# Fitting a minibinder to TonB

How does a small helical protein hold a surface that is part grease and part charge? The target, the energy transducer TonB from an unclassified Dysgonomonas, mixes hydrophobic side chains with arginines, glutamates and exposed backbone. A binder must cover the first without leaving the rest short of polar partners.

Target sequence: MRIFKTTLLILLTTLAINLNAQNEIIINKALEIQCEEDSNEESTEEKPYVFVEQMPSFVGAEMAMVEFIHTNLVYPEEALKEGVQGRIVIRFVVTRDGDLTGITVLRGIGHGCDEEAVRIVESMPRWTPGSQNGVAVPVYYTLIVPFRLPAKDTGVAD

Starting binder, 68 residues: SILKLLLPIARSIAKEGTIKSANEYNLIKQMLAYFYYEEPDDDDGGDELIDLAYKFRYLMVDFEKKNQ

The two are predicted to dock like this:
């Protein structure tokens, strides 16, 4: 009892001294989330990861991805005519080879926008795959695709 | 839920208004992965998650520009 208590106290004080408090909080939360996922582990080898050490990314990172979406988005005529705008949430799997599979609209706005968002993801170049322990693995990725009407100065910040 | 644990962290980073390191950049990407993994319920404020994700996109772009 006393030996365990003393060992635990030494461990906690060592960790607090060696880490920035803000980064320690973020790291501890990430470790807790990872432990909960591991404890619910199934023997399904085909299940994509949700959290990995290195997350997958669009080639050229966030700036290139933002530019790609902006350049390739074609506003659907039905949505234009009806004044439909909003944000679509899409989830897909970035495979270990960087291909995109399992494209699913989690939150859509309809009027052809959901289909256009899917088209944009399907047209993307191969991604940089995620990795765990230095090994490329399939990982879920969630993307938000904005549909904002042009030339409307309504004061809406997007 | 995981979203309930992540929201205070996400709000704090958004209030800071800048990404200070490559480690923080990667942690933001990891945190965003959980925003929609479990499907937002009514209590988690799905519109707030979208707004935070948008702000993080701009913060990440700004970080990339500074570290060219």
């Amino acid at each position: 009892m006393r030996i365990f208590k003393t060992t635990l106290l030494i461990l906690l004080t060592t960790l607090a001294i060696n880490l920035n408090a803000q980064n320690e909080i973020i790291i501890n939360k990430a470790l807790e989330i990872q432990c909960e996922e591991d404890s619910n582990e199934e023997s399904t080898e085909e299940k994509p990861y949700v959290f990995v050490e290195q997350m997958p990314s669009f080639v050229g990172a966030e700036m290139a991805m933002v530019e790609f979406i902006h350049t390739n988005l074609v506003y659907p005529e039905e949505a234009l005519k009806e004044g439909v705008q909003g944000r679509i949430v899409i989830r897909f799997v970035v495979t270990r080879d960087g291909d995109l599979t399992g494209i699913t609209v989690l939150r859509g706005i309809g009027h052809g926008c959901d289909e256009e968002a899917v088209r944009i993801v399907e047209s993307m170049p191969r991604w940089t795959p995620g990795s765990q322990n230095g090994v490329a693995v399939p990982v879920y990725y969630t993307l938000i695709v904005p549909f904002r009407l042009p030339a409307k100065d309504t004061g809406v910040a997007d | 839920s995981i979203l309930k644990l992540l929201l205070p962290i996400a709000r704090s980073i958004a209030k800071e208004g800048t990404i200070k390191s490559a480690n923080e950049y990667n942690l933001i990407k990891q945190m965003l992965a959980y925003f929609y993994y479990e499907e937002p319920d009514d209590d988690d404020g799905g519109d707030e998650l979208i707004d935070l994700a948008y702000k993080f996109r701009y913060l990440m772009v700004d970080f990339e520009k500074k570290n060219q």

Every structure and outcome here comes from a computational model, and none has been measured. Each variant is made from the running best and compared with it. Headings and swaps always name binder residues.

## 1. Ala33, Glu39, Met60

Ala33 in helix 2 grazes target Val50 and Met55, loop residue Glu39 brushes target Leu106, and Met60 in helix 3 rests on target Glu62. What follows from tyrosine in place of Ala33, serine in place of Glu39 and leucine in place of Met60?

Prediction: The calculation disfavors the variant and finds no reliable pose. Tyrosine may overfill the alanine's space, though any of the swaps could contribute.

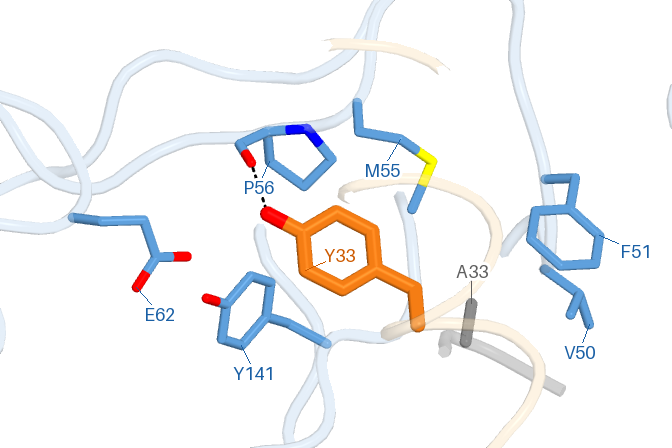
Tyrosine in place of Ala33 near target Val50 and Met55, with the old side chain gray, the new one orange and target residues blue. In every panel, a dashed line is a polar contact in that particular model; some don't hold up in repeat predictions, and the text doesn't count them.

## 2. Lys29

Lys29 in helix 2 lies against target Met55 and hydrogen-bonds to the backbone of target Pro56. How does histidine in place of Lys29 fare?

Prediction: It is favored and becomes the running best. In a shifted pose, His29 keeps Met55 and trades the backbone bond for packing and a hydrogen bond with target Tyr141. A compact polar ring seems suited to doing both jobs.

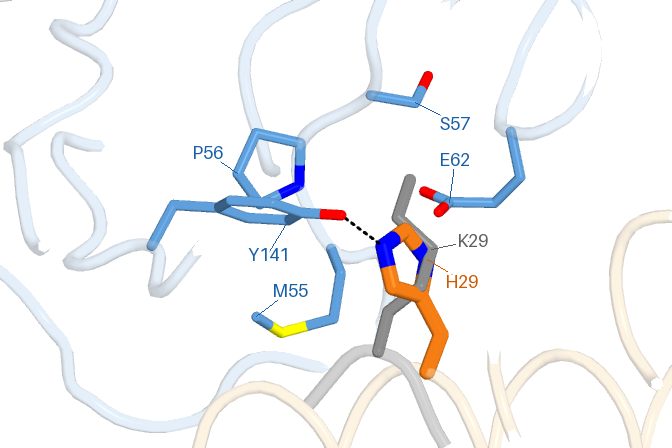
Histidine in place of Lys29, with target Met55, Pro56 and Tyr141.

## 3. Ile2, Glu24, Tyr37

Ile2 in helix 1 meets target Ala30, Glu24 in helix 2 has no lasting partner, and loop residue Tyr37 covers target Val50. What about methionine in place of Ile2, proline in place of Glu24 and glycine in place of Tyr37?

Prediction: This variant is strongly disfavored, and its placement is uncertain. Proline could disturb the helix, while glycine removes a packing ring.

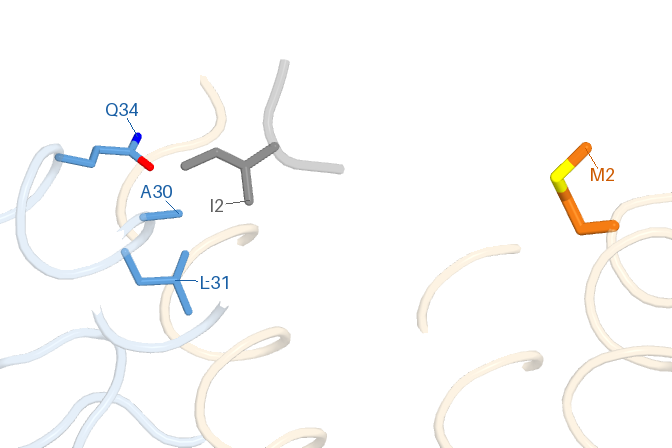
Methionine in place of Ile2, overlaid on the earlier pose near target Ala30 and Gln34.

## 4. Leu5, Tyr36, Gly46

Leu5 in helix 1 makes no steady contact, loop residue Tyr36 sits on target Val89 and Thr142, and Gly46 in helix 3 hardly reaches target Arg107. What do glutamate in place of Leu5, phenylalanine in place of Tyr36 and methionine in place of Gly46 bring?

Prediction: The calculation favors them, and all three carry forward. Phe36 adds target Ile144 to its partners, Met46 lies along Arg107, and Glu5 just brushes target Ile26. Fuller nonpolar packing is a plausible reason, but the credit cannot be divided.

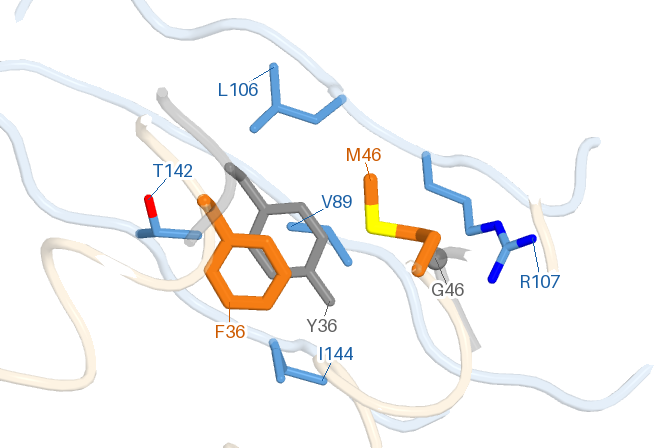
Phenylalanine in place of Tyr36 and methionine in place of Gly46, with target Val89, Arg107, Thr142 and Ile144.

## 5. Asp43, Asp47, Tyr58

In helix 3, Asp43 and Asp47 both form salt bridges with target Arg107, while Tyr58 has no regular partner. What happens with glutamine in place of Asp43, valine in place of Asp47 and lysine in place of Tyr58?

Prediction: The set is heavily disfavored, with no dependable pose. Removing both of the arginine's counter-charges is the likeliest cause.

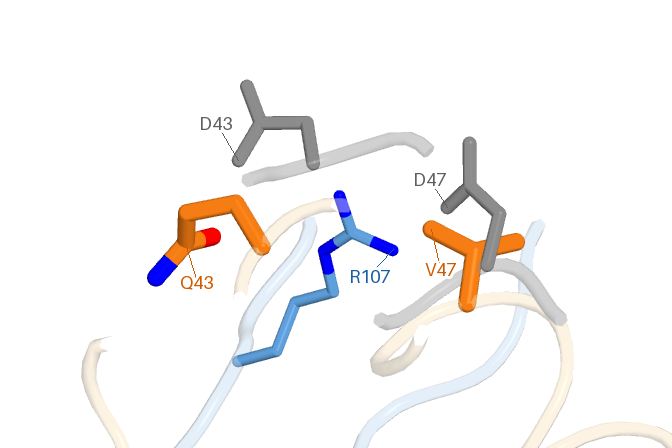
Glutamine in place of Asp43 and valine in place of Asp47, overlaid on the earlier pose beside target Arg107.

## 6. Tyr34, Tyr37, Tyr54

Tyr34 in helix 2 contacts target Ala30 and Phe51, Tyr37 covers target Val50, and Tyr54 in helix 3 meets target Arg87, Ile144 and Pro146. How do tryptophan in place of Tyr34, phenylalanine in place of Tyr37 and arginine in place of Tyr54 compare?

Prediction: They are disfavored by a wide margin, and the model cannot place the binder confidently. Tryptophan may be too bulky, and the new arginine may repel Arg87.

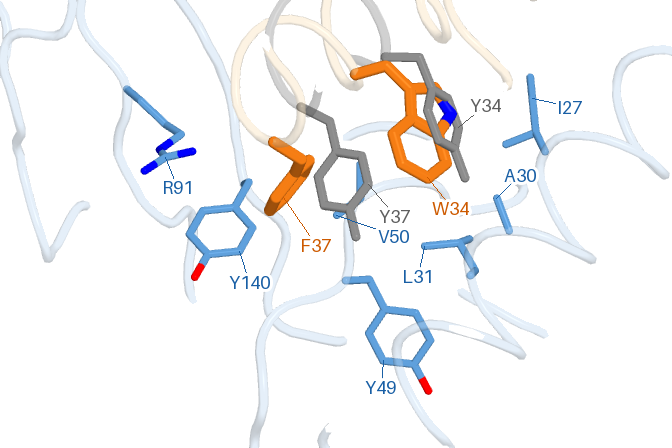
Tryptophan in place of Tyr34 and phenylalanine in place of Tyr37, overlaid on the earlier pose near target Ala30 and Val50.

## 7. Leu32

Leu32 in helix 2 has no consistent contact with the target. What does arginine in place of Leu32 do?

Prediction: The swap is favored and joins the running best. Arg32 forms a salt bridge with target Glu62 and a hydrogen bond with target Tyr141, while binder His29 leaves that tyrosine for the backbone of target Pro56. Arginine's reach and charge probably turn an idle position into a useful one.

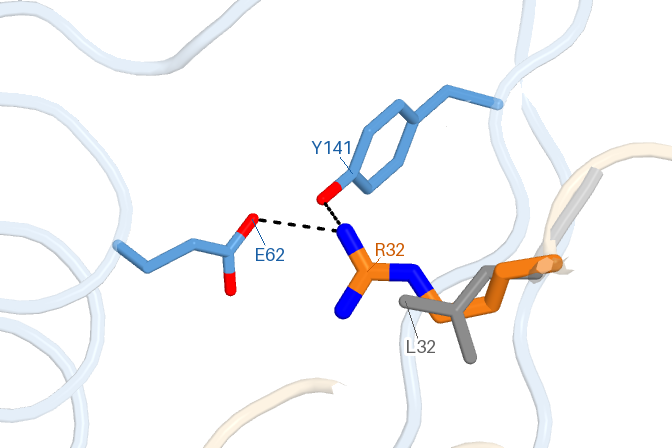
Arginine in place of Leu32, with target Glu62 and Tyr141.

## 8. Leu6, Leu27, Phe36

Leu6 in helix 1 touches target Ile26, Leu27 in helix 2 touches target Asn23, and Phe36 spans target Val89, Thr142 and Ile144. What comes of lysine in place of Leu6, phenylalanine in place of Leu27 and tyrosine in place of Phe36?

Prediction: The calculation disfavors this combination. The pose moves, Lys6 only grazes target Phe51, Phe27 finds no steady partner, and Tyr36 exchanges Ile144 for target Leu106. Lost packing at several positions may add up.

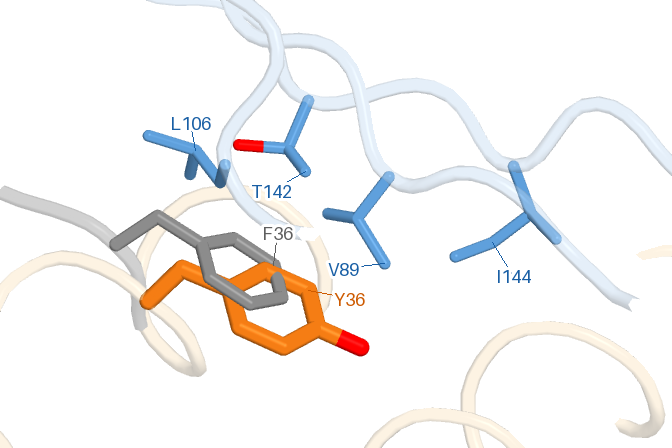
Tyrosine in place of Phe36, with target Val89, Leu106, Thr142 and Ile144.

## 9. Ile13, Ile50, Gln68

Ile13 in helix 1 skims target Leu19, and terminal Gln68 skims target Met63. Ile50 in helix 3 nestles among target Arg87, Val89, Arg107 and Ile144. What of threonine in place of Ile13, methionine in place of Ile50 and phenylalanine in place of Gln68?

Prediction: The variant is strongly disfavored. Met50 loses Arg107, Thr13 has no stable contact, Phe68 brushes target Ala61, and binder His29 loses its backbone bond. Branched isoleucine may fit position 50 better, but these modest changes hardly explain so large a drop.

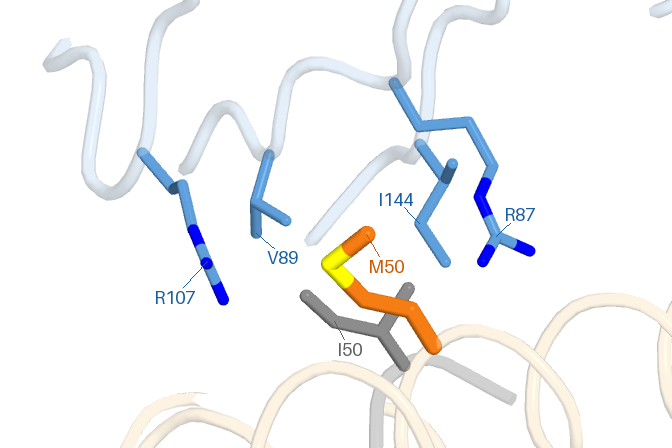
Methionine in place of Ile50, with target Arg87, Val89, Arg107 and Ile144.

## 10. Ala53

Ala53 in helix 3 makes glancing contact with target Ile144. Does serine in place of Ala53 matter?

Prediction: The calculation is essentially indifferent, so alanine stays. Serine makes the same light contact, and its hydroxyl apparently finds no target partner.

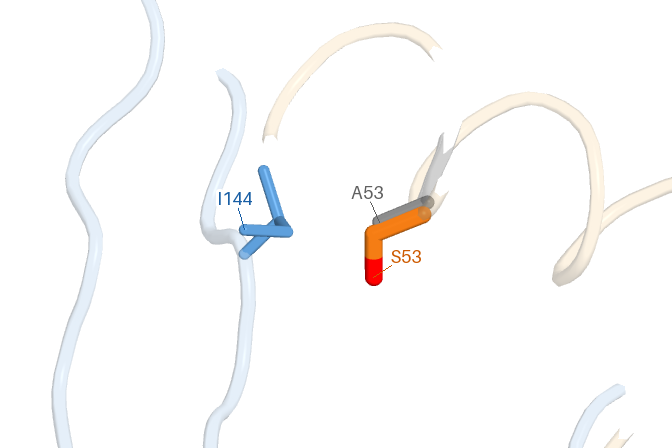
Serine in place of Ala53, beside target Ile144.

## 11. Glu24, Glu64, Lys65

Glu24 has no steady target partner. Late in helix 3, Glu64 lies against target Ala61 and Glu62 and hydrogen-bonds to the backbone of target Glu62 and Met63, while Lys65 leans on that methionine. What results from glutamine in place of Glu24, arginine in place of Glu64 and glutamine in place of Lys65?

Prediction: These swaps are sharply disfavored and yield no trustworthy pose. Arginine cannot accept hydrogen bonds from backbone NH groups as glutamate can, making position 64 a suspect.

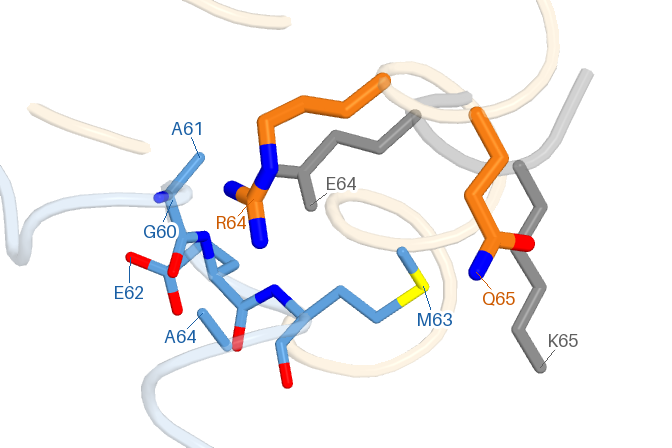
Arginine in place of Glu64 and glutamine in place of Lys65, overlaid on the earlier pose near target Ala61, Glu62 and Met63.

## 12. Glu64

Glu64 still holds the backbone of target Glu62 and Met63. What does leucine in place of Glu64 do alone?

Prediction: The calculation strongly disfavors it, again without a reliable pose. This swap isolates the position. Leucine offers packing but no acceptor, so the carboxylate's hydrogen bonds are probably what matters.

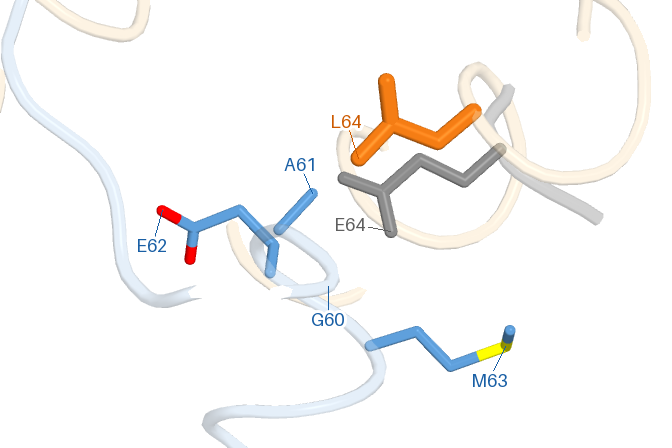
Leucine in place of Glu64, overlaid on the earlier pose near target Ala61, Glu62 and Met63.

## 13. Lys20, His29, Glu39

In the loops, Lys20 grazes target Leu12 and Glu39 now lacks a steady partner. His29 touches target Met55 and bonds to the backbone of target Pro56. How about valine in place of Lys20, tyrosine in place of His29 and phenylalanine in place of Glu39?

Prediction: They are neither favored nor disfavored, and the running best stands. Tyr29 keeps both contacts and adds target Tyr141, Phe39 reaches target Leu106, and Val20 has no lasting contact. Binder Gln30 and Tyr34 lose contacts, perhaps cancelling the gains.

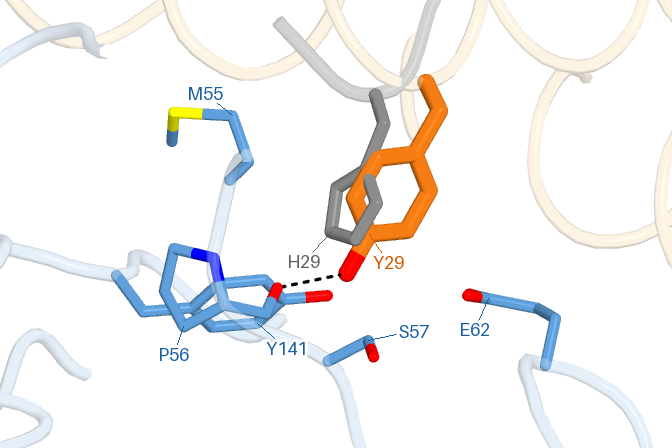
Tyrosine in place of His29, with target Met55, Pro56 and Tyr141.

## 14. Tyr25, Ala33, Asp47

Tyr25 in helix 2 brushes target Ala61 and Glu62, Ala33 grazes target Val50 and Met55, and Asp47 pairs with target Arg107. What follows from phenylalanine in place of Tyr25, leucine in place of Ala33 and histidine in place of Asp47?

Prediction: This set is heavily disfavored, leaving the pose unresolved. Crowding at position 33 and a lost salt bridge would echo variants 1 and 5, though neither is tested alone.

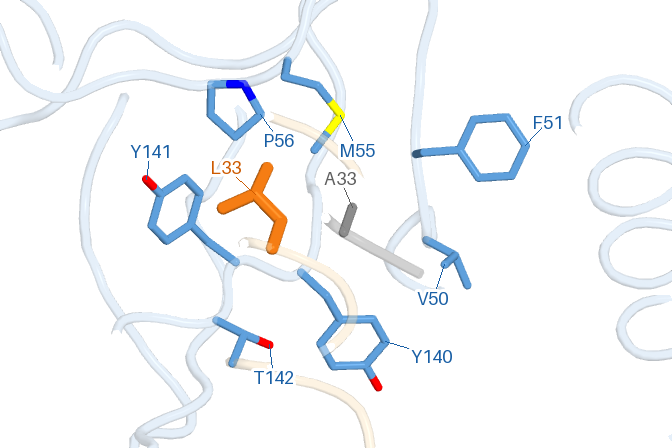
Leucine in place of Ala33, overlaid on the earlier pose near target Val50 and Met55.

## 15. Arg57

Arg57 in helix 3 rests on target Val66 and hydrogen-bonds to the backbone of target Ile144. How does histidine in place of Arg57 fare?

Prediction: It is disfavored by the calculation. His57 keeps Val66 and bonds to target Glu62, but gives up the backbone bond, probably because it is too short.

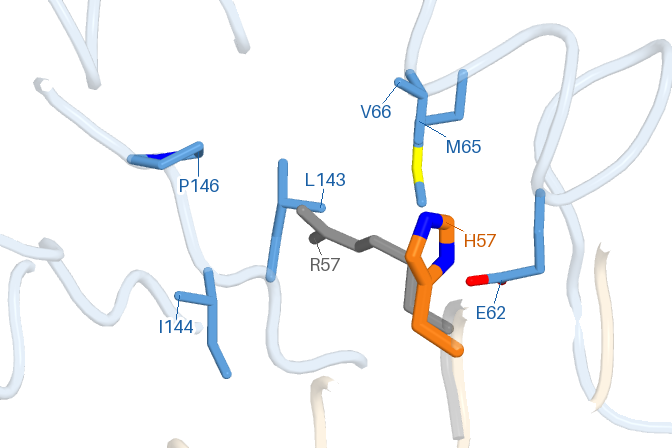
Histidine in place of Arg57, with target Glu62, Val66 and Ile144.

## 16. Ile2, Arg32, Phe36

Ile2 now contacts target Lys29 and Ile33, Arg32 holds target Glu62 and Tyr141, and Phe36 covers target Val89, Thr142 and Ile144. What about leucine in place of Ile2, glutamate in place of Arg32 and leucine in place of Phe36?

Prediction: The variant is disfavored. Glu32 puts negative charge beside Glu62, Leu36 loses Val89, and Leu2 moves to target Ala30. Repulsion and thinner packing likely outweigh a new contact between binder Tyr37 and target Arg91.

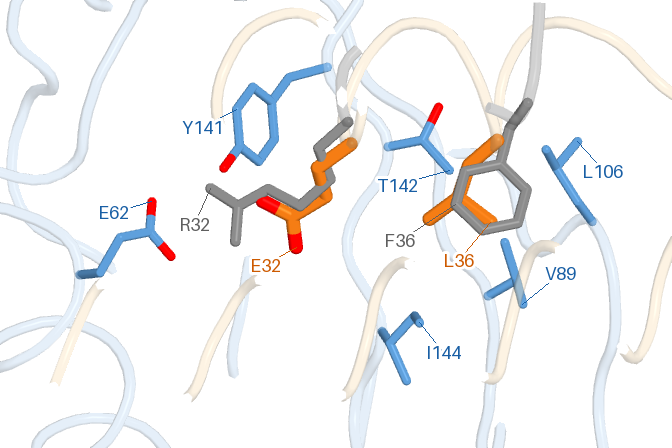
Leucine in place of Phe36 and glutamate in place of Arg32, with target Glu62, Val89, Tyr141 and Ile144.

## 17. Ser12, Tyr34, Tyr54

Ser12 in helix 1 skims target Leu19, Tyr34 lies on target Ala30, Val50 and Phe51, and Tyr54 on target Arg87 and Pro146. What happens with arginine in place of Ser12, serine in place of Tyr34 and threonine in place of Tyr54?

Prediction: The calculation favors the trio, which becomes the running best. Arg12 hydrogen-bonds to target Asn23 and Thr54 to Arg87, while Ser34 keeps only light contact. The pose shifts, and binder His29 returns from target Pro56 to target Tyr141. Smaller side chains may let the binder settle differently, but no swap is isolated.

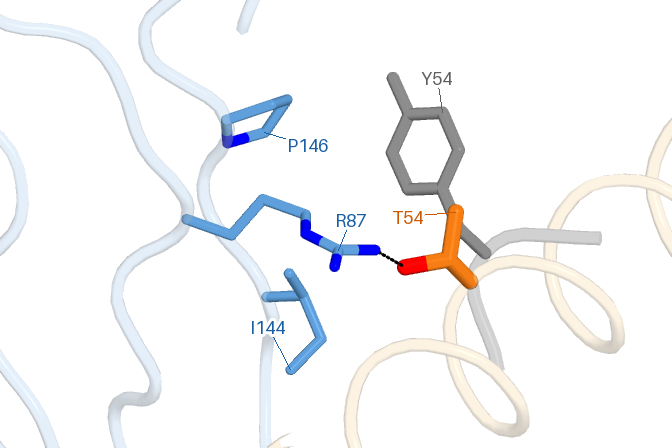
Threonine in place of Tyr54, with target Arg87, Ile144 and Pro146.

## What this target wants

Variant 17 is the overall best, carrying the swaps of variants 2, 4, 7 and 17. The calculation strongly favors it over the start and models its interface confidently.

Final binder: SILKELLPIARRIAKEGTIKSANEYNLIHQMRASFFYEEPDDDDGMDELIDLATKFRYLMVDFEKKNQ

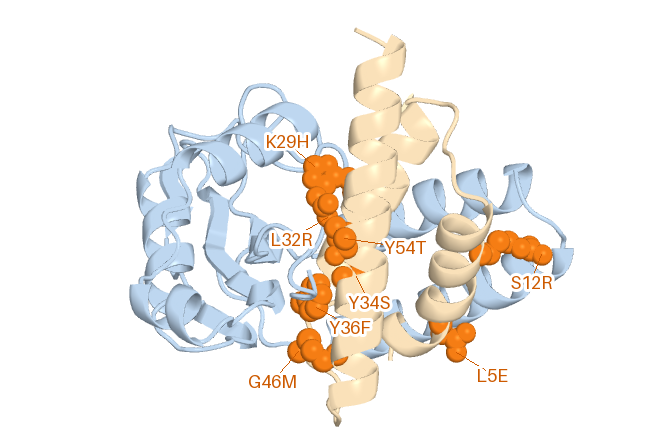
The final complex, with the target pale blue, the binder pale orange and side chains that differ from the start as orange spheres.

The predictions favor polar side chains that meet the target's backbone: binder Glu64 at target Glu62 and Met63, and binder Arg57 at target Ile144. Binder Asn26 and Gln30 make similar bonds but are never varied. Single swaps also support a polar ring at binder position 29 and arginine at 32, beside target Tyr141 and Glu62.

With less certainty, the predictions favor nonpolar binder residues Phe36, Met46 and Ile50 over the target's strands, binder Asp47 and Asp51 opposite target Arg107 and Arg87, and a hydrogen bond from binder Arg12. Binder positions 34 and 54 accept small polar residues.

Above all, they argue against losing the carboxylate at binder position 64 or shortening Arg57. The combined swaps add tentative warnings against bulk at 33, negative charge at 32 and stripping the acids that face target Arg107.